# Mutating a nanobody against RidA

The target is the enamine deaminase RidA from Amycolatopsis coloradensis: MSLRHIDPEGLHPVPGVLSHAVVVPEAGLVYLSGQVAWNPAGELVGAGDHGRQAQQIVRNIDIALAAAGTDRSHVVKETIYIADYSPDVVQPIIDALRKGVTTPPPAQTIVGVATLYSPEFLLEIDIVATL

The starting binder is a 122-residue nanobody: DVQLVESGGGSVQAGGSLRLSCAASGRTISNFFMAWFRQAPGKEREFVVAINVSLGATSYADSVKGRFTISVDNAKDTVYLQMNSLKPEDTAVYYCAAAEDIVGNGIRYRYWGLGTQVTVSS

Predicted starting complex, target first:
């Protein structure tokens, strides 16, 4: 019963602190660390723009899921943390998450938060998927 | 403030070895994340390796695993990159970078050296 800890190529590792993905083989599940809008160069994409941050976050989710051997059609739970929440930012976030996916949508939590790690982060998305 | 000065770059033939040094001054690095990045002409800067200095945990890019080794001399506030089995594709300017804290499940490297050139000829 061995967990597989993954720091995928293309996401910045944080050695000794977190894994971007953890596979639980006997459960057939993968848990991602919450993803924010970092690009491979370590820059935040989409300052002030929830939708632009969502697009980069989905790219990062795709990288992590692919490294685990799965994809966004296998997501079973998504939790969406939104700083500077307003109702009009939700649809661009959902559009990004559903682009290219035809399976039924996952179980979902959306919550507004006072802040994320620092003010420029407007969005963080937590993912659980099947293998 | 932290100042980072790389040294040890140079020219070497494929299959050879080099050891880069990154001397930090201004503050001790014992609680830092230290990293090496590289940038080849006409390409974007890419991650090579990082070390969590306090925990000793490391992470290497797949392209350098088994060939490159990062190490730290805390007494000298110096980070090393031992580069073995060098390939022409390793030709780049190598940058040392440092960060104190995690930001949003990533590391924002705030301190950068000016870089040292590594050239690997076939």
């Amino acid at each position: 019963m061995s967990l597989r800890h993954i720091d995928p190529e293309g996401l910045h590792p944080v050695p000794g602190v977190l894994s971007h993905a953890v596979v639980v083989p006997e459960a057939g599940l993968v848990y991602l660390s919450g993803q924010v809008a970092w690009n491979p160069a370590g820059e935040l994409v989409g300052a002030g723009d929830h939708g632009r941050q969502a697009q980069q976050i989905v790219r990062n989710i795709d990288i992590a899921l692919a490294a685990a051997g799965t994809d966004r059609s296998h997501v079973v739970k998504e939790t969406i943390y939104i700083a500077d929440y307003s109702p009009d930012v939700v649809q661009p976030i959902i559009d990004a998450l559903r682009k290219g996916v035809t399976t039924p949508p996952p179980a979902q939590t959306i919550v507004g938060v006072a802040t994320l790690y620092s003010p420029e982060f407007l969005l963080e998305i937590d993912i659980v998927a099947t293998l | 403030d932290v100042q980072l000065v790389e040294s040890g770059g140079g020219s070497v033939q494929a299959g050879g070895s080099l050891r880069l040094s990154c001397a930090a001054s201004g503050r001790t690095i014992s609680n830092f994340f230290m990293a090496w990045f590289r940038q080849a002409p006409g390409k974007e800067r890419e991650f090579v390796v990082a070390i969590n200095v306090s925990l000793g945990a490391t992470s290497y890019a797949d392209s350098v695993k088994g060939r490159f080794t990062i190490s730290v001399d805390n007494a000298k506030d110096t980070v090393y990159l031992q580069m073995n089995s060098l390939k022409p594709e390793d030709t780049a300017v190598y940058y040392c970078a440092a960060a104190e804290d995690i930001v949003g499940n990533g590391i924002r490297y705030r301190y950068w050296g000016l870089g040292t050139q590594v050239t690997v000829s076939s």

Numbering runs sequentially along each chain, without an antibody scheme. The site includes a target loop from His12 to Leu18, strand residues His20 and Glu124, and the aromatics Trp38, Tyr117 and Phe121. The binder meets it with its framework and three variable loops, CDR1 to CDR3.

Each variant is compared with the parent, the best design so far. All structures and binding effects here are computed, and confirming them would take experiments.

## D101E and I102V

Q: In CDR3, Asp101 has no steady contact, while Ile102 rests on target Val14 and Val17. Would D101E with I102V count as affinity maturation?

A: No, predicted affinity stays flat. Glu101 also finds no partner, and Val102 keeps both contacts, as conservative swaps often do. The parent stays.

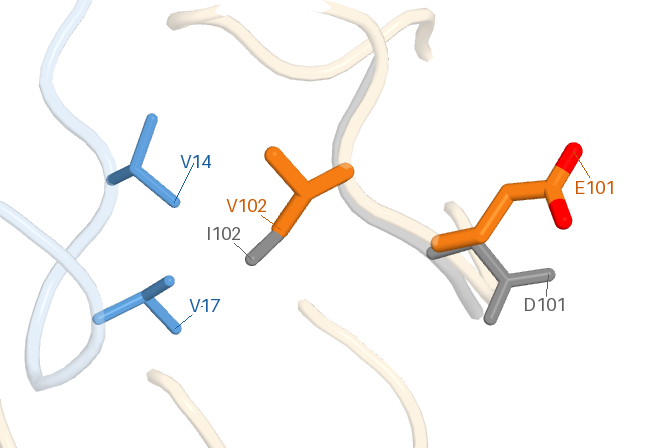
I102V and D101E with target Val14 and Val17; old side chains are gray, new ones orange and target residues blue. Dashes in these pictures mark polar contacts in a single prediction; the discussion ignores those that don't recur across predictions.

## T58F, G104W and N105G

Q: Binder Thr58 grazes target Pro15, and Gly104's backbone hydrogen-bonds to target Trp38. Binder Asn105 touches target Leu18 and hydrogen-bonds to Gly34, Tyr117 and Glu124. What would you expect from T58F, G104W and N105G?

A: Expect much weaker binding. No reliable pose emerges, perhaps because the loop gains bulk while losing hydrogen-bonding groups.

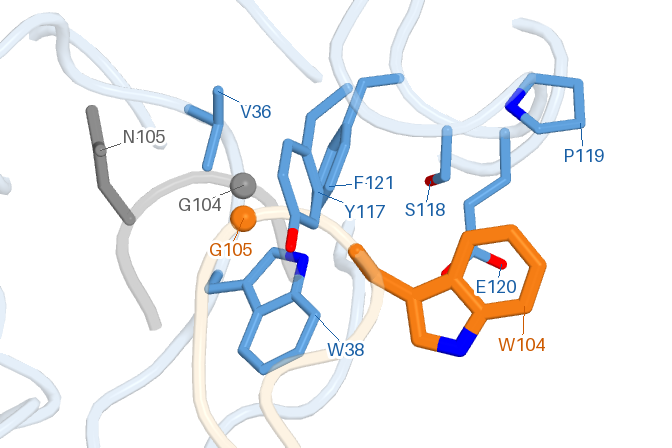
N105G and G104W with target Trp38, Tyr117 and Phe121.

## A99G, I102V and N105S

Q: Binder Ala99 has no steady contact, Ile102 meets target Val14 and Val17, and Asn105 bonds to target Gly34, Tyr117 and Glu124. Suppose A99G, I102V and N105S were present. Would this be a poorer binder?

A: No, a better one by prediction, and it becomes the parent. Val102 keeps its contacts. Ser105 retains target Leu18 and Gly34, gives up Tyr117 and Glu124, and bonds through its backbone to His20. Binder Gly104 loses its Trp38 bond, but Arg45 gains a salt bridge to target Glu43 and Val103 reaches target Tyr117. Smaller side chains may let CDR3 settle differently, though no single mutation can take the credit.

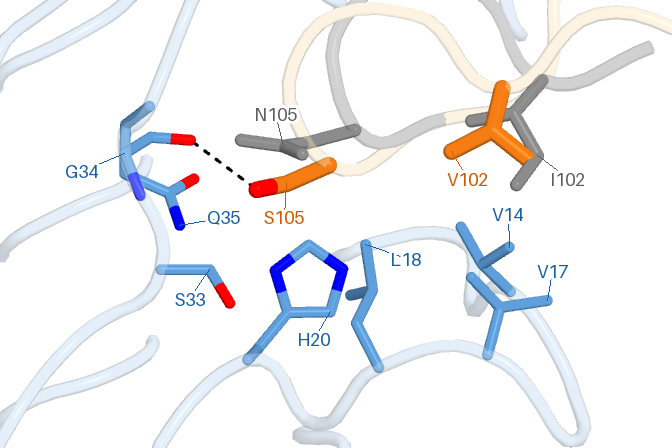
N105S and I102V with target Val14, Val17, His20 and Gly34.

## F33M, S105Y and R108H

Q: Phe33 in CDR1 covers target Val14, Pro15 and Val17. In CDR3, Ser105 meets target Leu18, His20 and Gly34, and Arg108 forms a salt bridge with target Glu120. Do F33M, S105Y and R108H hurt binding?

A: Yes, predicted binding suffers badly, with no dependable pose. Tyrosine may crowd serine's spot, and mostly neutral histidine is a poor salt-bridge partner.

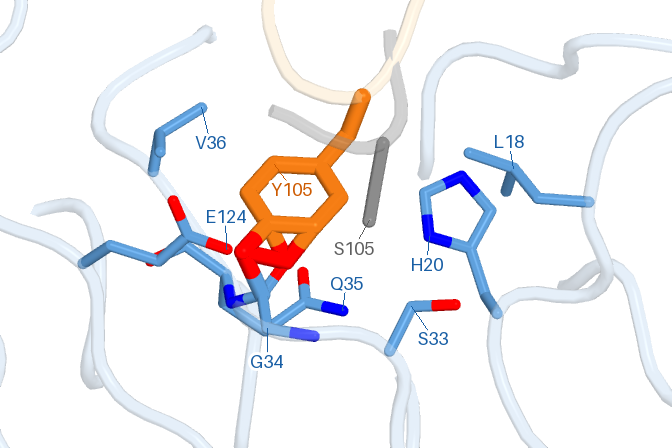
S105Y with target Leu18, His20 and Gly34.

## S105N, I107V and R110D

Q: In CDR3, Ser105 bonds to target His20 and Gly34, Ile107 touches target Val14, and Arg110 has no steady partner. Would I regret ordering S105N, I107V and R110D?

A: Not really; modelled binding is about unchanged. Asn105 bonds to target His20, Gly34 and Gln35, while Val107 keeps Val14 and adds a backbone bond to target His12. The extra bonds bring no evident net benefit, so the parent stays.

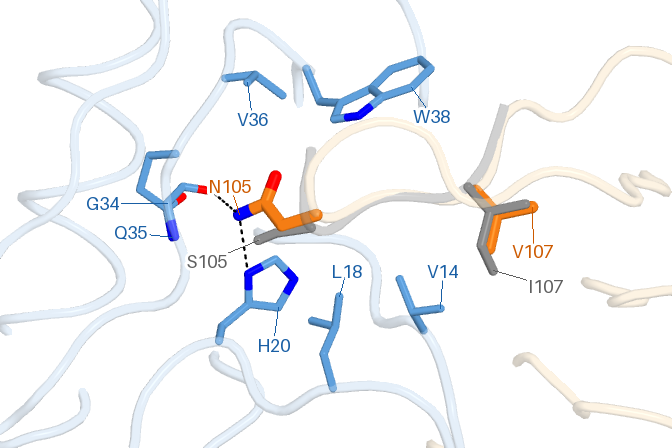
S105N and I107V with target Val14, His20 and Gln35.

## N52V and I107V

Q: Asn52 in CDR2 hydrogen-bonds to the backbone of target Pro15, and Ile107 touches target Val14. Is N52V with I107V a gain or a loss?

A: Seemingly a gain in predicted binding, and this becomes the parent. Val52 lies against target Val14, Pro15 and Val17, while binder Phe33 releases the latter two. Val107 keeps its Val14 contact. Nonpolar packing plausibly suits this greasy loop better than a hydrogen bond does, although N52V is not tested alone.

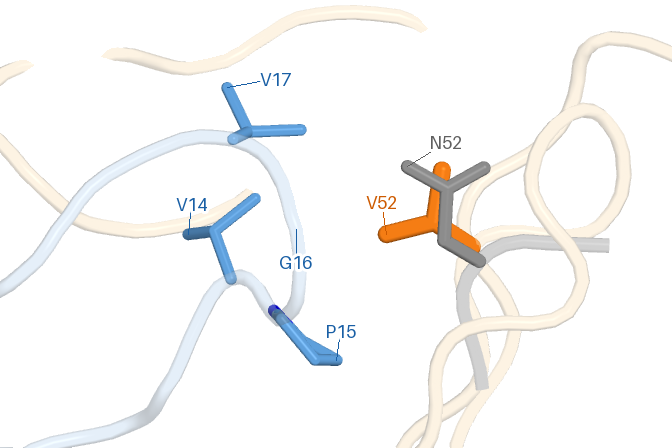
N52V with target Val14, Pro15, Gly16 and Val17.

## S105N and R108P

Q: Binder Ser105 bonds to target His20 and Gly34, and Arg108 engages target Trp38, Ser118, Glu120 and Phe121. Would S105N with R108P mature affinity?

A: No, it erodes predicted affinity. Asn105 lacks the His20 bond, and Pro108 touches target Ser118 and Glu120 without a hydrogen bond or salt bridge. Since asparagine is tolerated in an earlier variant, proline is the likelier cause.

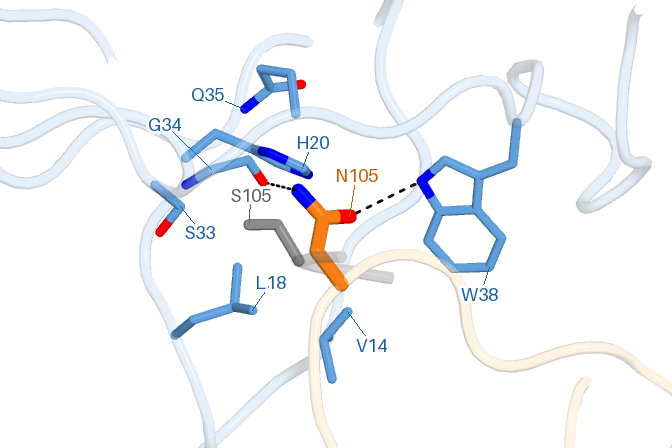
S105N with target Leu18, His20 and Gly34.

## F33P, A57L and V103S

Q: Binder Phe33 touches target Val14, Ala57 meets target Pro15, and Val103 nestles among target Trp38, Tyr117 and Phe121. What should we expect from F33P, A57L and V103S?

A: Expect far weaker binding. No convincing pose appears. Polar serine is probably a poor match for the aromatic cluster, and proline may distort CDR1.

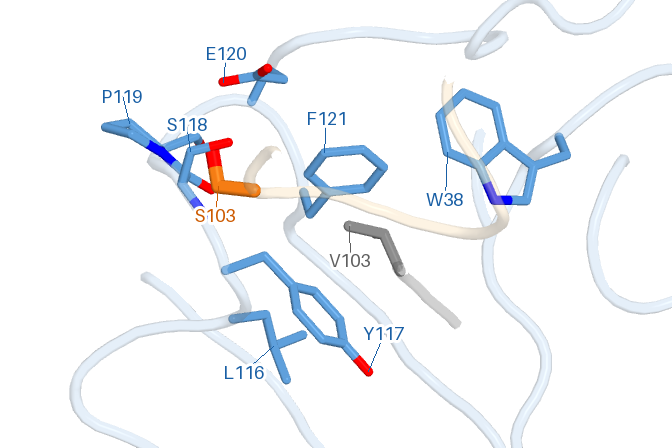
V103S, overlaid on the parent's pose, with target Trp38, Tyr117 and Phe121.

## V52W and A57M

Q: In CDR2, Val52 spans target Val14, Pro15 and Val17, and Ala57 shares Pro15. Suppose V52W and A57M were present. Would binding be poorer?

A: Yes, it is predicted to be poorer. Trp52 contacts target Gly16 and Val17, Met57 covers target Pro15 and Gly16, and binder Leu55 loses its Gly16 contact. The larger side chains seem to redistribute packing without improving the fit.

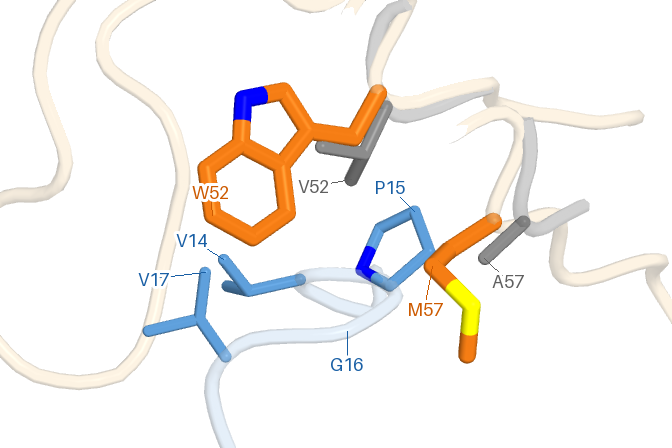
V52W and A57M with target Val14 through Val17.

## F33G, S105N and R108S

Q: Binder Phe33 touches target Val14, Ser105 bonds to target His20 and Gly34, and Arg108 pairs with target Glu120. Do F33G, S105N and R108S hurt?

A: Yes, computed binding falls sharply and the pose is uncertain. Removing both an aromatic ring and a positive charge probably strips support from separate parts of the site.

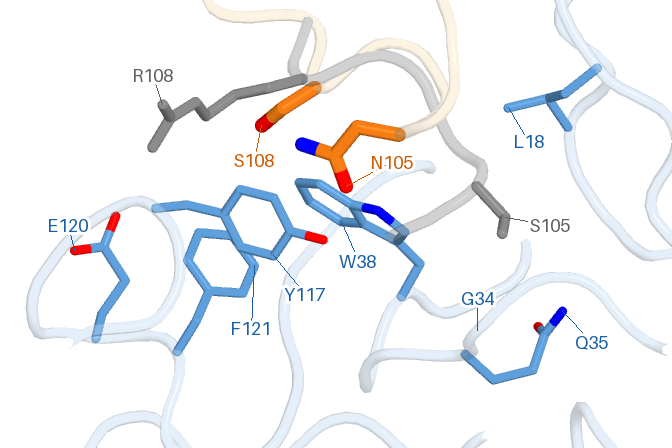
S105N and R108S, overlaid on the parent's pose, with target Gly34, Trp38 and Glu120.

## F33W, L55M and S105D

Q: Binder Phe33 and Leu55 rest on target Val14 and Gly16 respectively, and Ser105 sits against target Leu18. Would I regret ordering F33W, L55M and S105D?

A: Probably; predicted binding gets much worse. Without a trustworthy pose the cause is unclear, but burying aspartate's charge could be costly.

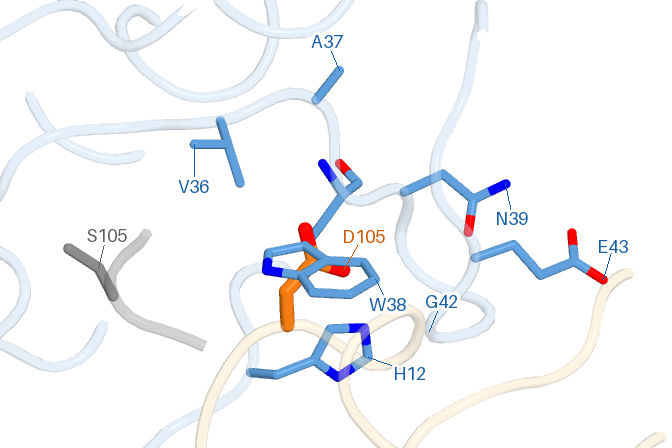
S105D, overlaid on the parent's pose, with target His12, Trp38 and Glu43.

## V52L, G104Y and R108F

Q: Binder Val52 covers target Val14, Pro15 and Val17, Gly104's backbone bonds to target Tyr117, and Arg108 pairs with target Glu120. Are V52L, G104Y and R108F a gain or a loss?

A: Seemingly a large loss in modelled binding. The pose shifts, Leu52 and Tyr104 only skim the surface, and Phe108 lies against target His12, Val14, Trp38 and Gly42. That packing apparently cannot replace the lost fit and salt bridge.

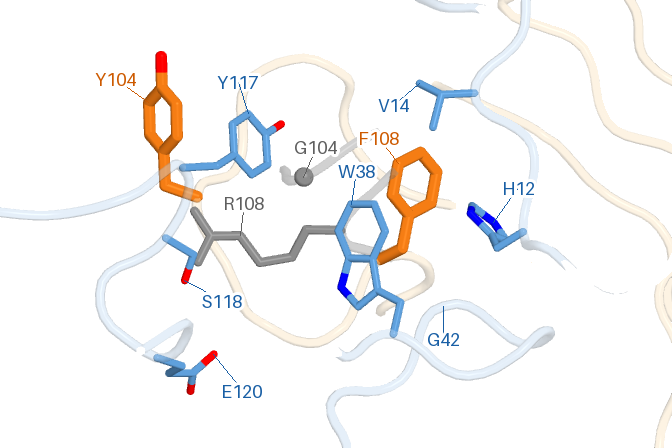
R108F and G104Y with target His12, Trp38 and Tyr117.

## S59I and G106L

Q: Ser59 in CDR2 contacts target Pro13 and Pro15, while Gly106 in CDR3 brushes target His12, Val14 and Trp38. Would S59I with G106L mature affinity?

A: No, it severely erodes predicted affinity, leaving no credible pose. Both positions may lack room for a bulky side chain.

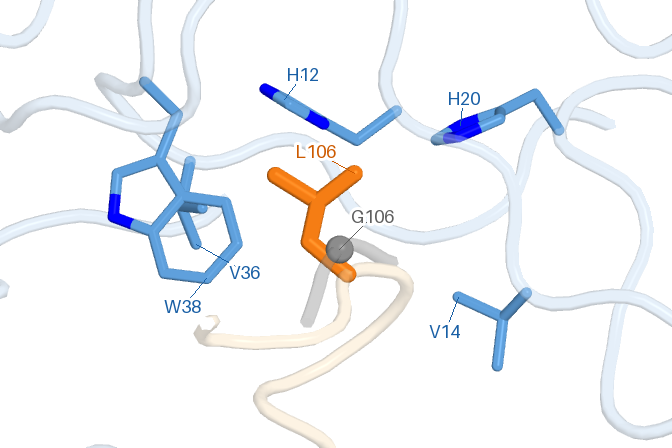
G106L with target His12, Val14 and Trp38.

## V52G and S105T

Q: Binder Val52 covers target Val14, Pro15 and Val17, and Ser105 meets target Leu18, His20 and Gly34. What would you expect from V52G with S105T?

A: Expect much weaker binding. Gly52 only grazes target Pro15, and binder Gly104 loses its bond to target Tyr117. Thr105 keeps serine's contacts and adds packing, so the missing valine looks the likelier cause, though threonine may contribute.

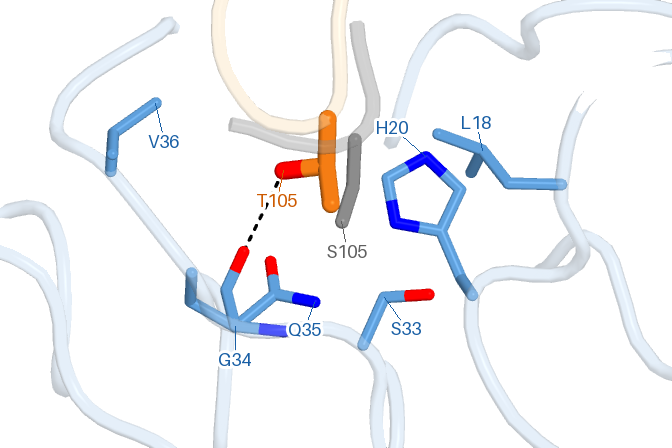
S105T with target Leu18, His20, Ser33 and Gly34.

## F33Q, L55I and V103I

Q: Binder Phe33 touches target Val14, Leu55 meets target Gly16, and Val103 engages target Trp38, Tyr117 and Phe121. With F33Q, L55I and V103I, would this be a poorer binder?

A: Yes, a far poorer one by prediction. Gln33 and Ile55 keep those contacts, but Ile103 retains only a faint touch on target Tyr117. Even one extra carbon may be too much for the aromatic cluster.

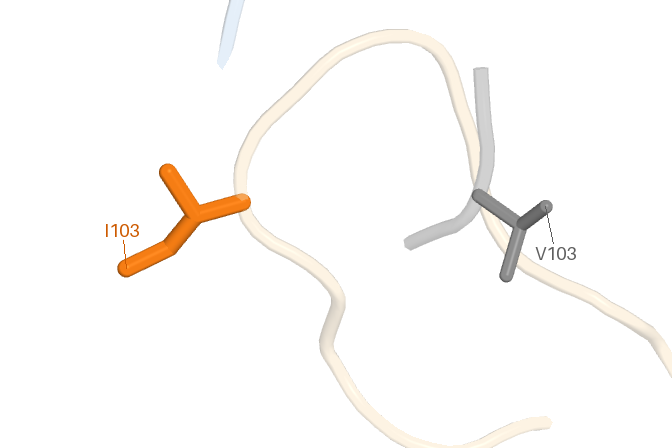
V103I, with the parent overlaid on the new pose and no target residue near enough to draw.

## G104N and G106E

Q: Binder Gly104 bonds to target Tyr117, and Gly106 lightly touches target His12, Val14 and Trp38. Does G104N with G106E hurt binding?

A: Yes, it greatly hurts predicted binding, and no clear pose results. CDR3 may need glycine's small size or backbone freedom to turn here.

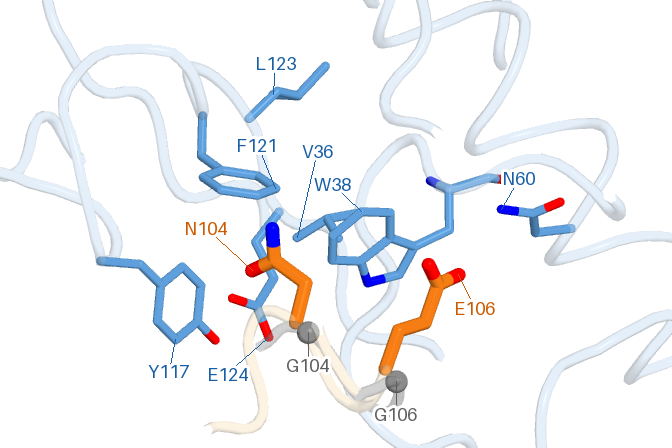
G104N and G106E, overlaid on the parent's pose, with target Trp38, Tyr117 and Glu124.

## T58Y, G104M and S105I

Q: Binder Thr58 grazes target Pro15, Gly104 bonds to target Tyr117, and Ser105 to target His20 and Gly34. Would I regret ordering T58Y, G104M and S105I?

A: Probably; computed binding gets far worse. Tyr58 still grazes Pro15, but the pose moves, leaving Met104 and Ile105 loosely near target Ser118. The enlarged loop tip likely no longer fits.

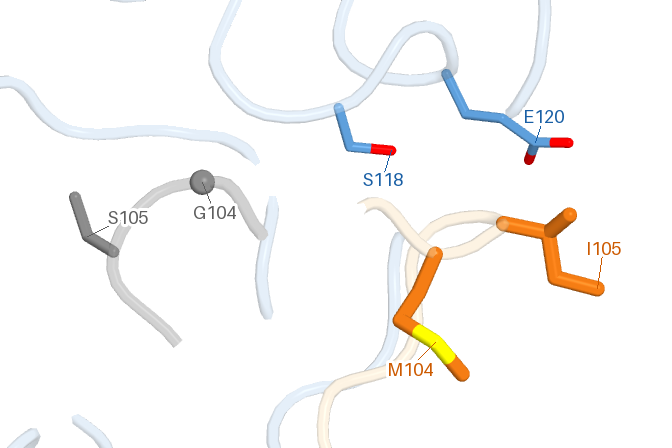
S105I and G104M with target Ser118 and Glu120, the parent overlaid on the new pose.

## F33G, S59G and G104S

Q: Binder Phe33 touches target Val14, Ser59 meets target Pro13 and Pro15, and Gly104 bonds to target Tyr117. Are F33G, S59G and G104S a gain or a loss?

A: Seemingly a heavy loss in predicted binding. The binder shifts, Gly33 and Ser104 have no steady partners, and Gly59 scarcely reaches target Pro15. Lost packing and an altered CDR3 turn may both contribute.

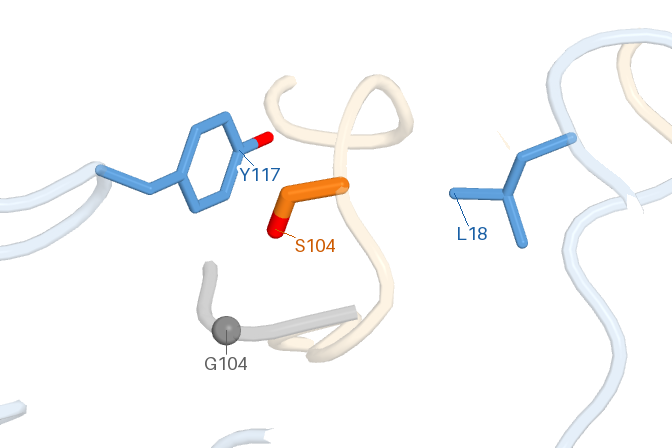
G104S with target Leu18 and Tyr117, the parent overlaid on the new pose.

## What this target wants from a binder

The best design carries N52V, A99G, I102V, N105S and I107V: DVQLVESGGGSVQAGGSLRLSCAASGRTISNFFMAWFRQAPGKEREFVVAIVVSLGATSYADSVKGRFTISVDNAKDTVYLQMNSLKPEDTAVYYCAAGEDVVGSGVRYRYWGLGTQVTVSS

It is predicted to bind far better than the start, with moderate confidence in the modelled interface.

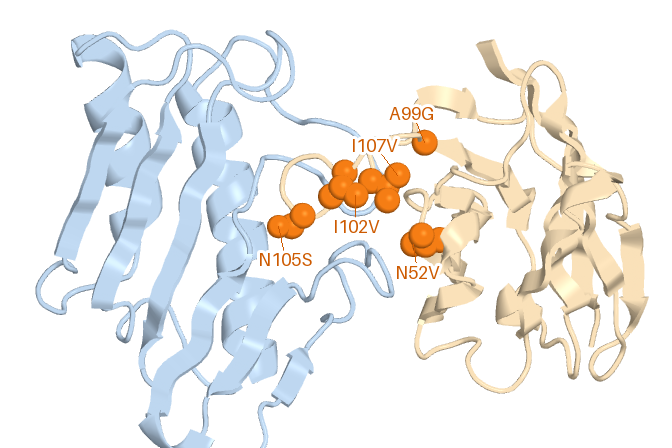
The final complex, with the target pale blue, the binder pale orange and mutated side chains as orange spheres.

Because mutations come in groups, preferences at single positions are inferences. Along the target's His12 to Val17 loop, the predictions favor mostly nonpolar cover: binder valines at 52, 102 and 107, backed by Phe33, Phe37 and Phe47, with small residues at 57 and 59.

In CDR3, they favor Val103 against the target's aromatics and a small polar residue at 105, serine or possibly asparagine, bonding to the backbone of target Gly34. Glycines flank it at 104 and 106. Binder Arg108 and Arg45 supply positive charges for target Glu120 and Glu43 respectively.

The predictions argue against replacing binder Phe33, Val103 or Arg108, adding side chains at 104 or 106, putting bulk or charge at 105, and either enlarging Val52 or trimming it to glycine.